Target, the molybdopterin synthase sulfur carrier subunit from Gammaproteobacteria: MMFSIQYFASVREQLGSAGETLEASGQIHTVADLTAMLAARGGAWTVLEDRHAVLVAVDQTVADRNRALTGHEEVAFFPPMTGG

Starting nanobody (VHH): DVQLVESGGGLVQAGGSLRLSCAASGFTVSSADMYWGRQAPGKGREWVSGIFADGGKIYYASSVKGRFTISRDNAKNTLYLQMNNLKPEDTALYYCATPKSRSRPVPDNRLYWGQGTQVTVSS

Predicted starting complex, target first:
Amino acid sequence: MMFSIQYFASVREQLGSAGETLEASGQIHTVADLTAMLAARGGAWTVLEDRHAVLVAVDQTVADRNRALTGHEEVAFFPPMTGG
Amino acid sequence: DVQLVESGGGLVQAGGSLRLSCAASGFTVSSADMYWGRQAPGKGREWVSGIFADGGKIYYASSVKGRFTISRDNAKNTLYLQMNNLKPEDTALYYCATPKSRSRPVPDNRLYWGQGTQVTVSS
């Protein structure tokens, strides 16, 4: 599986990365699985699992963490509009 | 001083179209992350669409994808939302927003918001 991942706004700043291509095992079935793999790096990466602090989009449409992934999607992480 | 002024709202029949404008001052729209949000009566604010400064990438909420189009006009420093095939559930106060600070050393996720423009879609 190959994902094109982008990080925007404060997520980009906190991670120090604008994006990456991620080759992953067949154990990634949902956005939550992909997010957990990235967060397993530790440190600043753990913010990606906080669904109140980080939104996820799949192929340019905002998606929930249960959204299924088939491989080769574009995935983006960015902060929500409001914390309230 | 950052200011955002929305316009273009109104009363429209279901299936109709409106184009919202967000005139910005105090910063350059093309260099900022810009968002559209909406708030229906008695509900929290809902993220609708965004265009990010990094590469101009555009994103939509699933409820509006294919019906709404975000754009910007750099010469007029203005953000737009073209809303087609409007539905009664699109009835809300629509506002544009931009992050308050990109300055380091402390990132700030809080937003400047406009006062909004009302969209009412009748069935």

The site centres on the target's strands, where Phe8, Val62 and Phe78 offer a hydrophobic surface, and on the loop carrying Met81. The nanobody covers these with Tyr35, Trp47, Phe52, Tyr59 and Leu111, while its Asp54 and Lys57 form salt bridges with target Arg12 and Glu74. Numbering is sequential along each chain, without an antibody scheme. All structures and binding outcomes here are computed rather than measured.

The first candidate carries F52M+Y59D+N109Q, and computed binding goes down sharply from the start. It has no reliable pose. Binder Phe52 and Tyr59 both originally lean on target Phe8, so removing two rings and adding a charge there is a likely cause, though the substitutions cannot be separated.

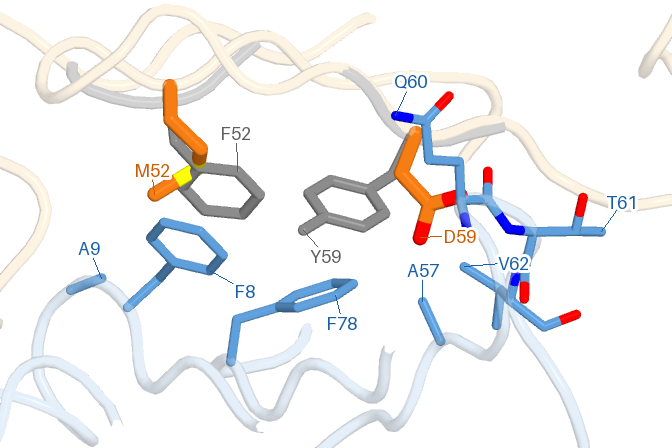
Y59D and F52M laid onto the earlier pose near target Phe8 and Phe78, with old side chains gray, new ones orange and target residues blue. Throughout, dashed lines are the polar contacts of just the one model drawn; only those that persist from model to model count as bonds in the text.

With D33M alone, predicted affinity falls. Binder Asp33 in CDR1 only grazes target Ala9, and the variant cannot be placed with confidence, so the contacts leave the loss unexplained.

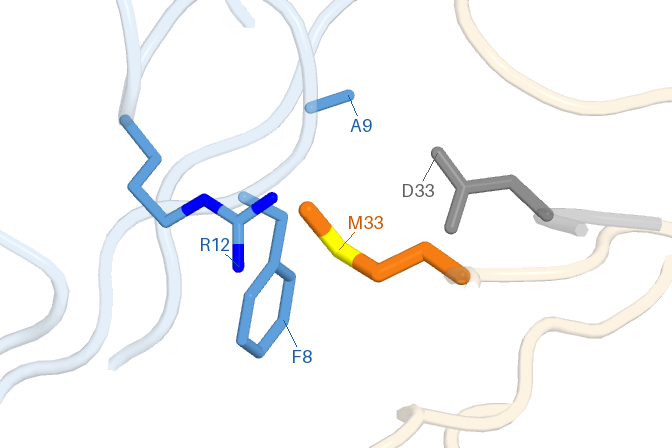
D33M beside target Phe8, Ala9 and Arg12.

For F52Y+K57S, predicted binding is greatly reduced, again without a dependable pose. In CDR2, serine cannot replace the lysine's salt bridge to target Glu74, and the added hydroxyl may sit poorly against target Phe8 and Phe78. Either could be responsible.

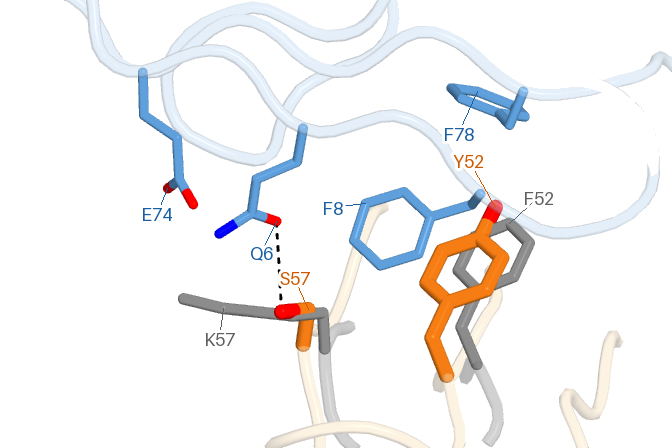
K57S and F52Y with target Phe8, Glu74 and Phe78.

Next comes I58G+L111I, and predicted affinity rises, making this the incumbent, the design to beat. Binder Ile58 only brushes target Gln60, whereas Gly58 makes a backbone hydrogen bond to it, perhaps because glycine lets CDR2 adjust. Ile111 in CDR3 keeps leucine's contact with target Met81. Elsewhere, binder Asp33 settles against target Ala9, and binder Lys57 trades target Phe8 for Gln60. Neither substitution can take sole credit.

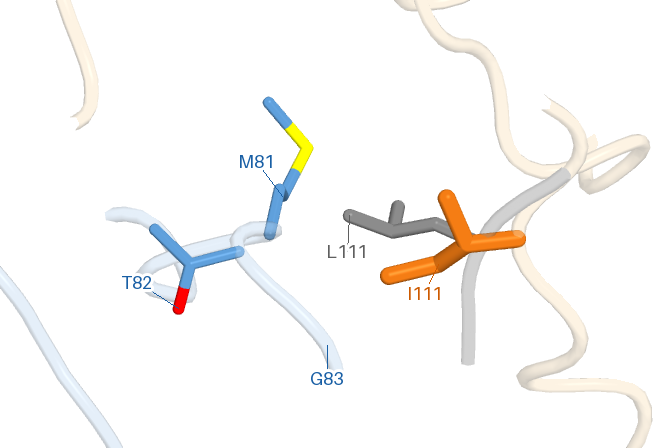
L111I next to target Met81, Thr82 and Gly83.

Adding G58A+I111R to that incumbent sends computed binding far down. Binder Ala58 retains the bond to target Gln60, but Arg111 gives up target Met81 for a hydrogen bond to the Gly83 backbone. Losing hydrophobic cover on the methionine seems costly, although alanine may also strain CDR2.

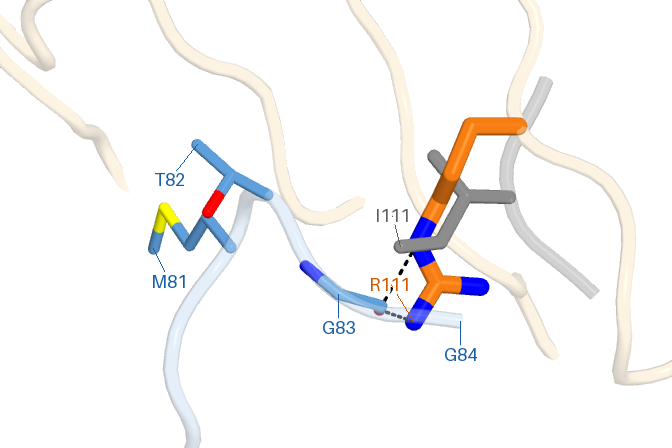
I111R alongside the target stretch from Met81 to Gly84.

With F52E+P107G, predicted affinity falls steeply, and no trustworthy pose emerges. Binder Pro107 has no stable target contact to lose, so suspicion rests on the carboxylate that replaces a ring beside target Phe8 and Phe78.

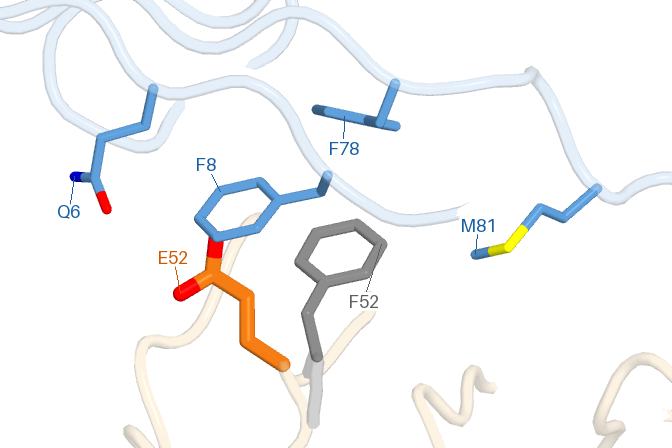
F52E laid onto the earlier pose, near target Phe8, Phe78 and Met81.

D54S+V106Y+N109D improves predicted binding, and all three substitutions carry forward. Binder Ser54 keeps only a faint touch on target Phe8 and Arg12, giving up the aspartate's salt bridge. CDR3 positions 106 and 109 have no lasting target contact before or after. The contacts do not explain this gain.

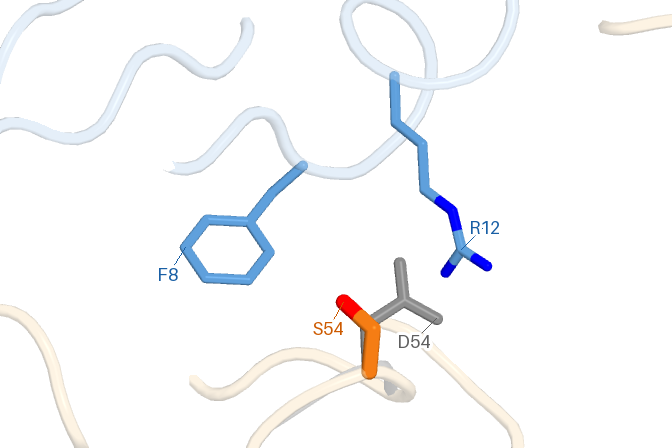
D54S beside target Phe8 and Arg12.

Under S54D+K57I+R102G, computed binding goes down a long way. Binder Asp54 regains the salt bridge to target Arg12, but the bridges from binder Lys57 to target Glu74 and binder Arg102 to target Glu13 disappear. Ile57 still rests on target Gln60 and the Gly102 backbone bonds to Glu13, which apparently cannot make up for the lost positive charges.

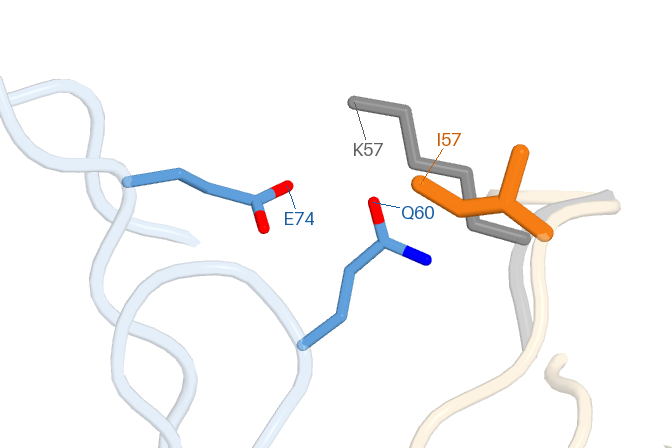
K57I with target Gln60 and Glu74.

K57G on its own reduces predicted binding. Without the lysine, the binder loses its bridge to target Glu74 and most of this position's contact with Gln60, and its Arg102 no longer pairs with target Glu13. Lysine probably suits the spot by offering both a long aliphatic stem and a charged tip.

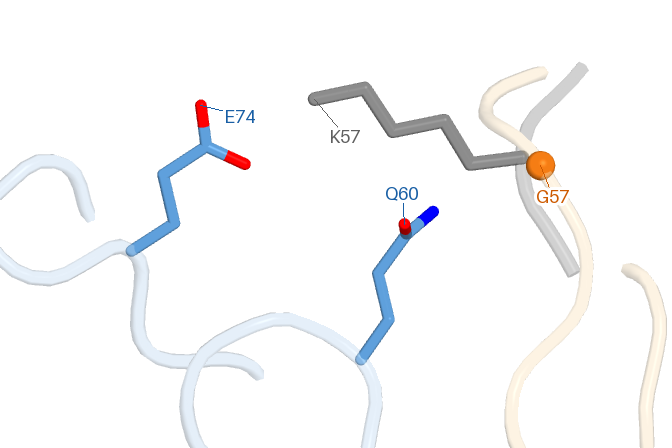
K57G with target Gln60 and Glu74.

The candidate with Y106V+P107G sees predicted affinity rise and becomes the incumbent. Where binder Tyr106 had no steady partner, Val106 nestles among target Ser10, Val11, Gln14, Val47 and Ala53, with a backbone hydrogen bond to Gln14. Binder Asp109 gains a bond to target Ser10, while binder Tyr59 loses contact with target Phe78. Valine made no steady contact earlier, when Pro107 followed it, so the flexible glycine plausibly lets CDR3 reach this mostly helical patch.

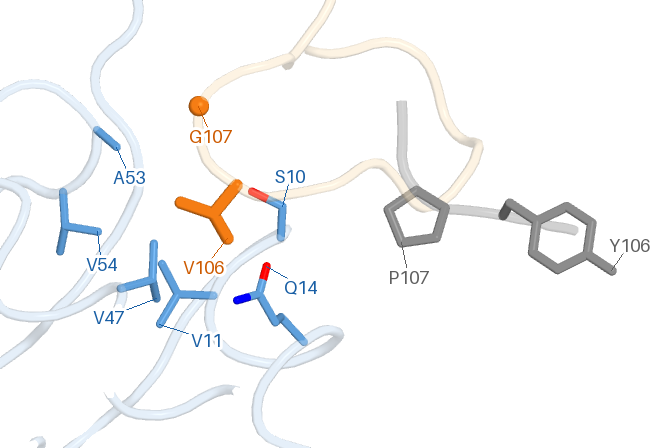
Y106V and P107G, with the old binder laid onto the new pose, near target Val11, Gln14, Val47 and Ala53.

With K100R+V106Y, computed binding goes down. Binder position 100 engages the target with neither side chain, while Tyr106 abandons the valine's patch, suggesting that the ring is too bulky. Contacts from binder Asp109 to target Ser10 and binder Pro99 to target Met81 also go.

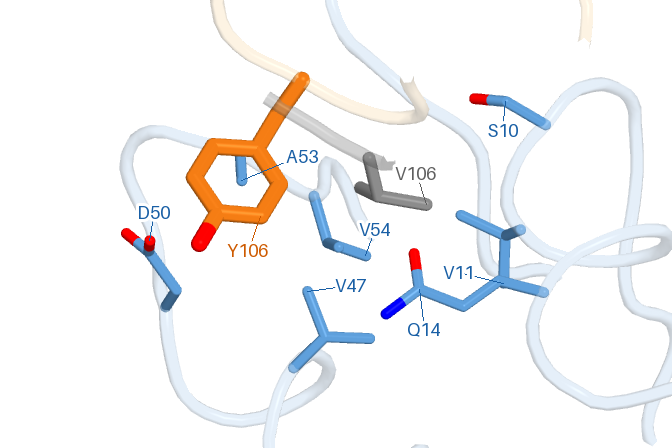
V106Y near target Ser10, Val11, Gln14 and Val47.

F52E+S103G+D109N cuts predicted affinity heavily and leaves the pose uncertain. Binder Glu52 again puts a charge where the target presents aromatic rings. Changing binder Ser103, which skims target Glu13, and Asp109, which bonds to target Ser10, may contribute.

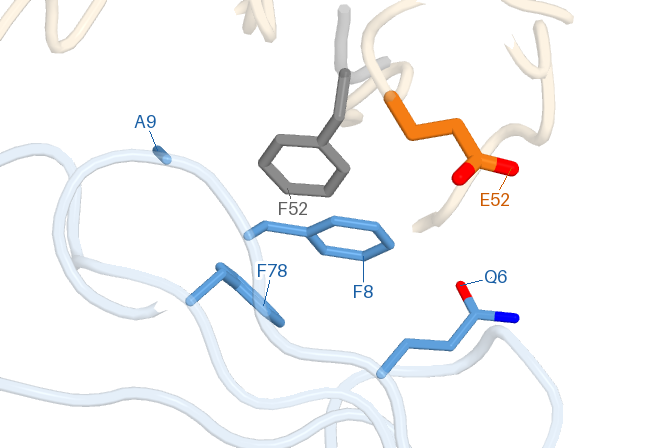
F52E among target Gln6, Phe8, Ala9 and Phe78.

For K57H+V106T, predicted binding is strongly reduced. Binder His57 hydrogen bonds to target Gln60 but lacks the Glu74 bridge, and binder Gly58 loses its own bond to Gln60. Thr106, though close to valine in size, no longer holds the helical patch, possibly because its hydroxyl prefers water. New contacts with target Phe78 and Thr82 evidently do not compensate.

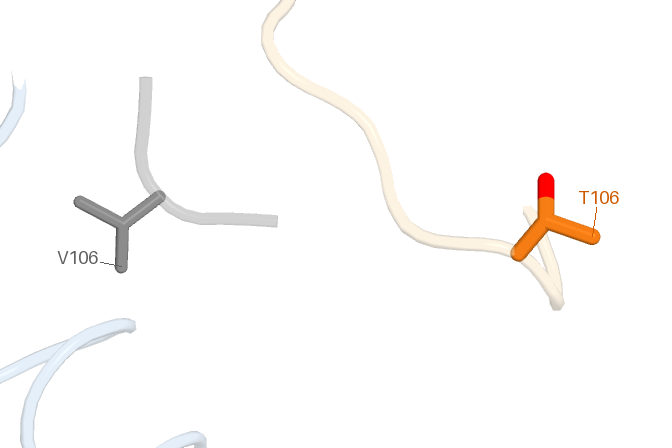
V106T, with the old binder laid onto the new pose and no target residue close enough to draw.

With the single substitution I111W, computed binding goes up, giving a new incumbent. Binder Trp111 still lies against target Met81, and its broad ring probably covers the sulfur-containing side chain better. Binder Pro99 leaves Met81 as Tyr95 arrives, binder Tyr35 bonds to the target Pro79 backbone, and binder Arg102 meets target Ala9.

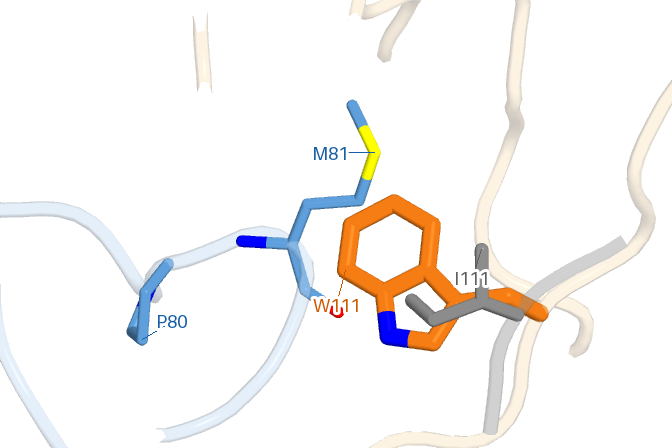
I111W beside target Pro80 and Met81.

On trying F52W+W111I, predicted affinity falls. Both positions keep their target partners, but the binder's new links from Tyr35 and Arg102 vanish. Undoing Trp111 could account for the drop, so the effect of Trp52 itself is unresolved.

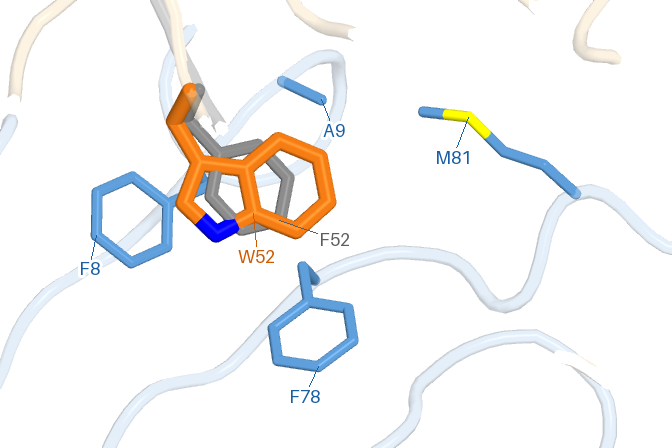
F52W with target Phe8, Ala9, Phe78 and Met81.

F52N+Y59F takes computed binding sharply down, and the pose shifts. Binder Asn52 bonds to the target Tyr7 backbone and still meets Phe8, but lets go of Ala9 and Phe78. Binder Phe59 lacks the hydroxyl that bonded to target Glu74. Binder Asp33 gains a bridge to target Arg12, yet binder Tyr35 leaves target Pro79 and Met81. The new polar contacts appear a poor exchange for the earlier fit.

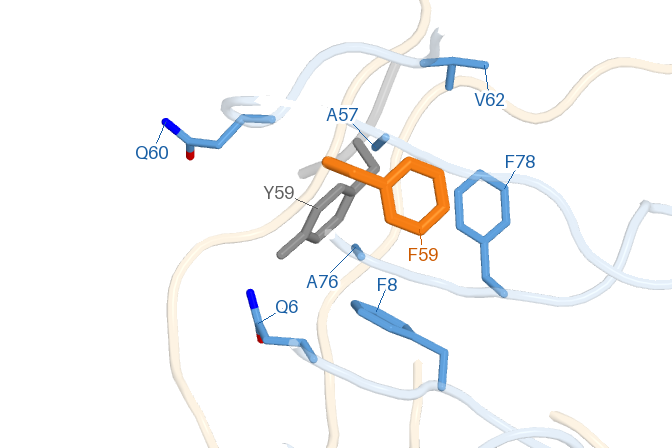
Y59F among target Phe8, Ala57, Gln60, Val62 and Phe78.

The best design overall is therefore the I111W candidate: DVQLVESGGGLVQAGGSLRLSCAASGFTVSSADMYWGRQAPGKGREWVSGIFASGGKGYYASSVKGRFTISRDNAKNTLYLQMNNLKPEDTALYYCATPKSRSRPVGDDRWYWGQGTQVTVSS

It differs from the start by D54S+I58G+P107G+N109D+L111W, with greatly improved predicted binding and a confidently modelled interface.

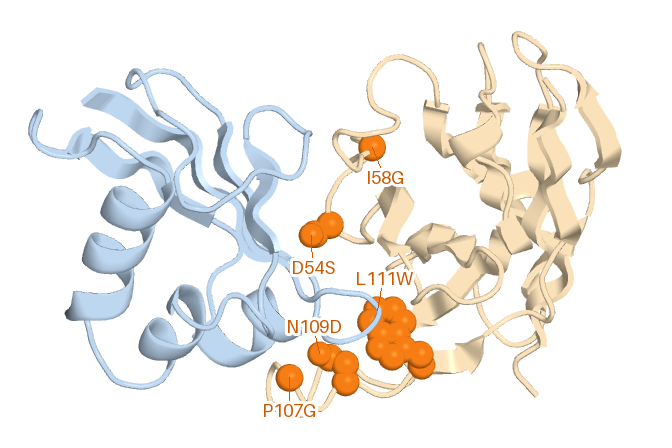
The final complex, with the target pale blue, the binder pale orange and side chains that differ from the start as orange spheres.

Against this target, the predictions favor an aromatic core of binder Trp47, Phe52 and Tyr59 over target Phe8, Val62 and Phe78, plus a large hydrophobic ring at binder 111 against target Met81. Alongside that core, they favor binder Lys57 for target Glu74, and backbone bonds from binder Gly58 and Tyr60 to target Gln60. In CDR3, they favor small, nonpolar Val106 followed by flexible Gly107 to reach the helical patch. Binder Ser54 and Asp109 end up hydrogen bonded to target Arg12 and Ser10, though their individual value is untested. The changes to avoid in the binder are removing Lys57 or putting methionine at 33 and, judging only from combined substitutions, polar or charged residues at 52, arginine at 111, and tyrosine or threonine at 106 once Gly107 is present.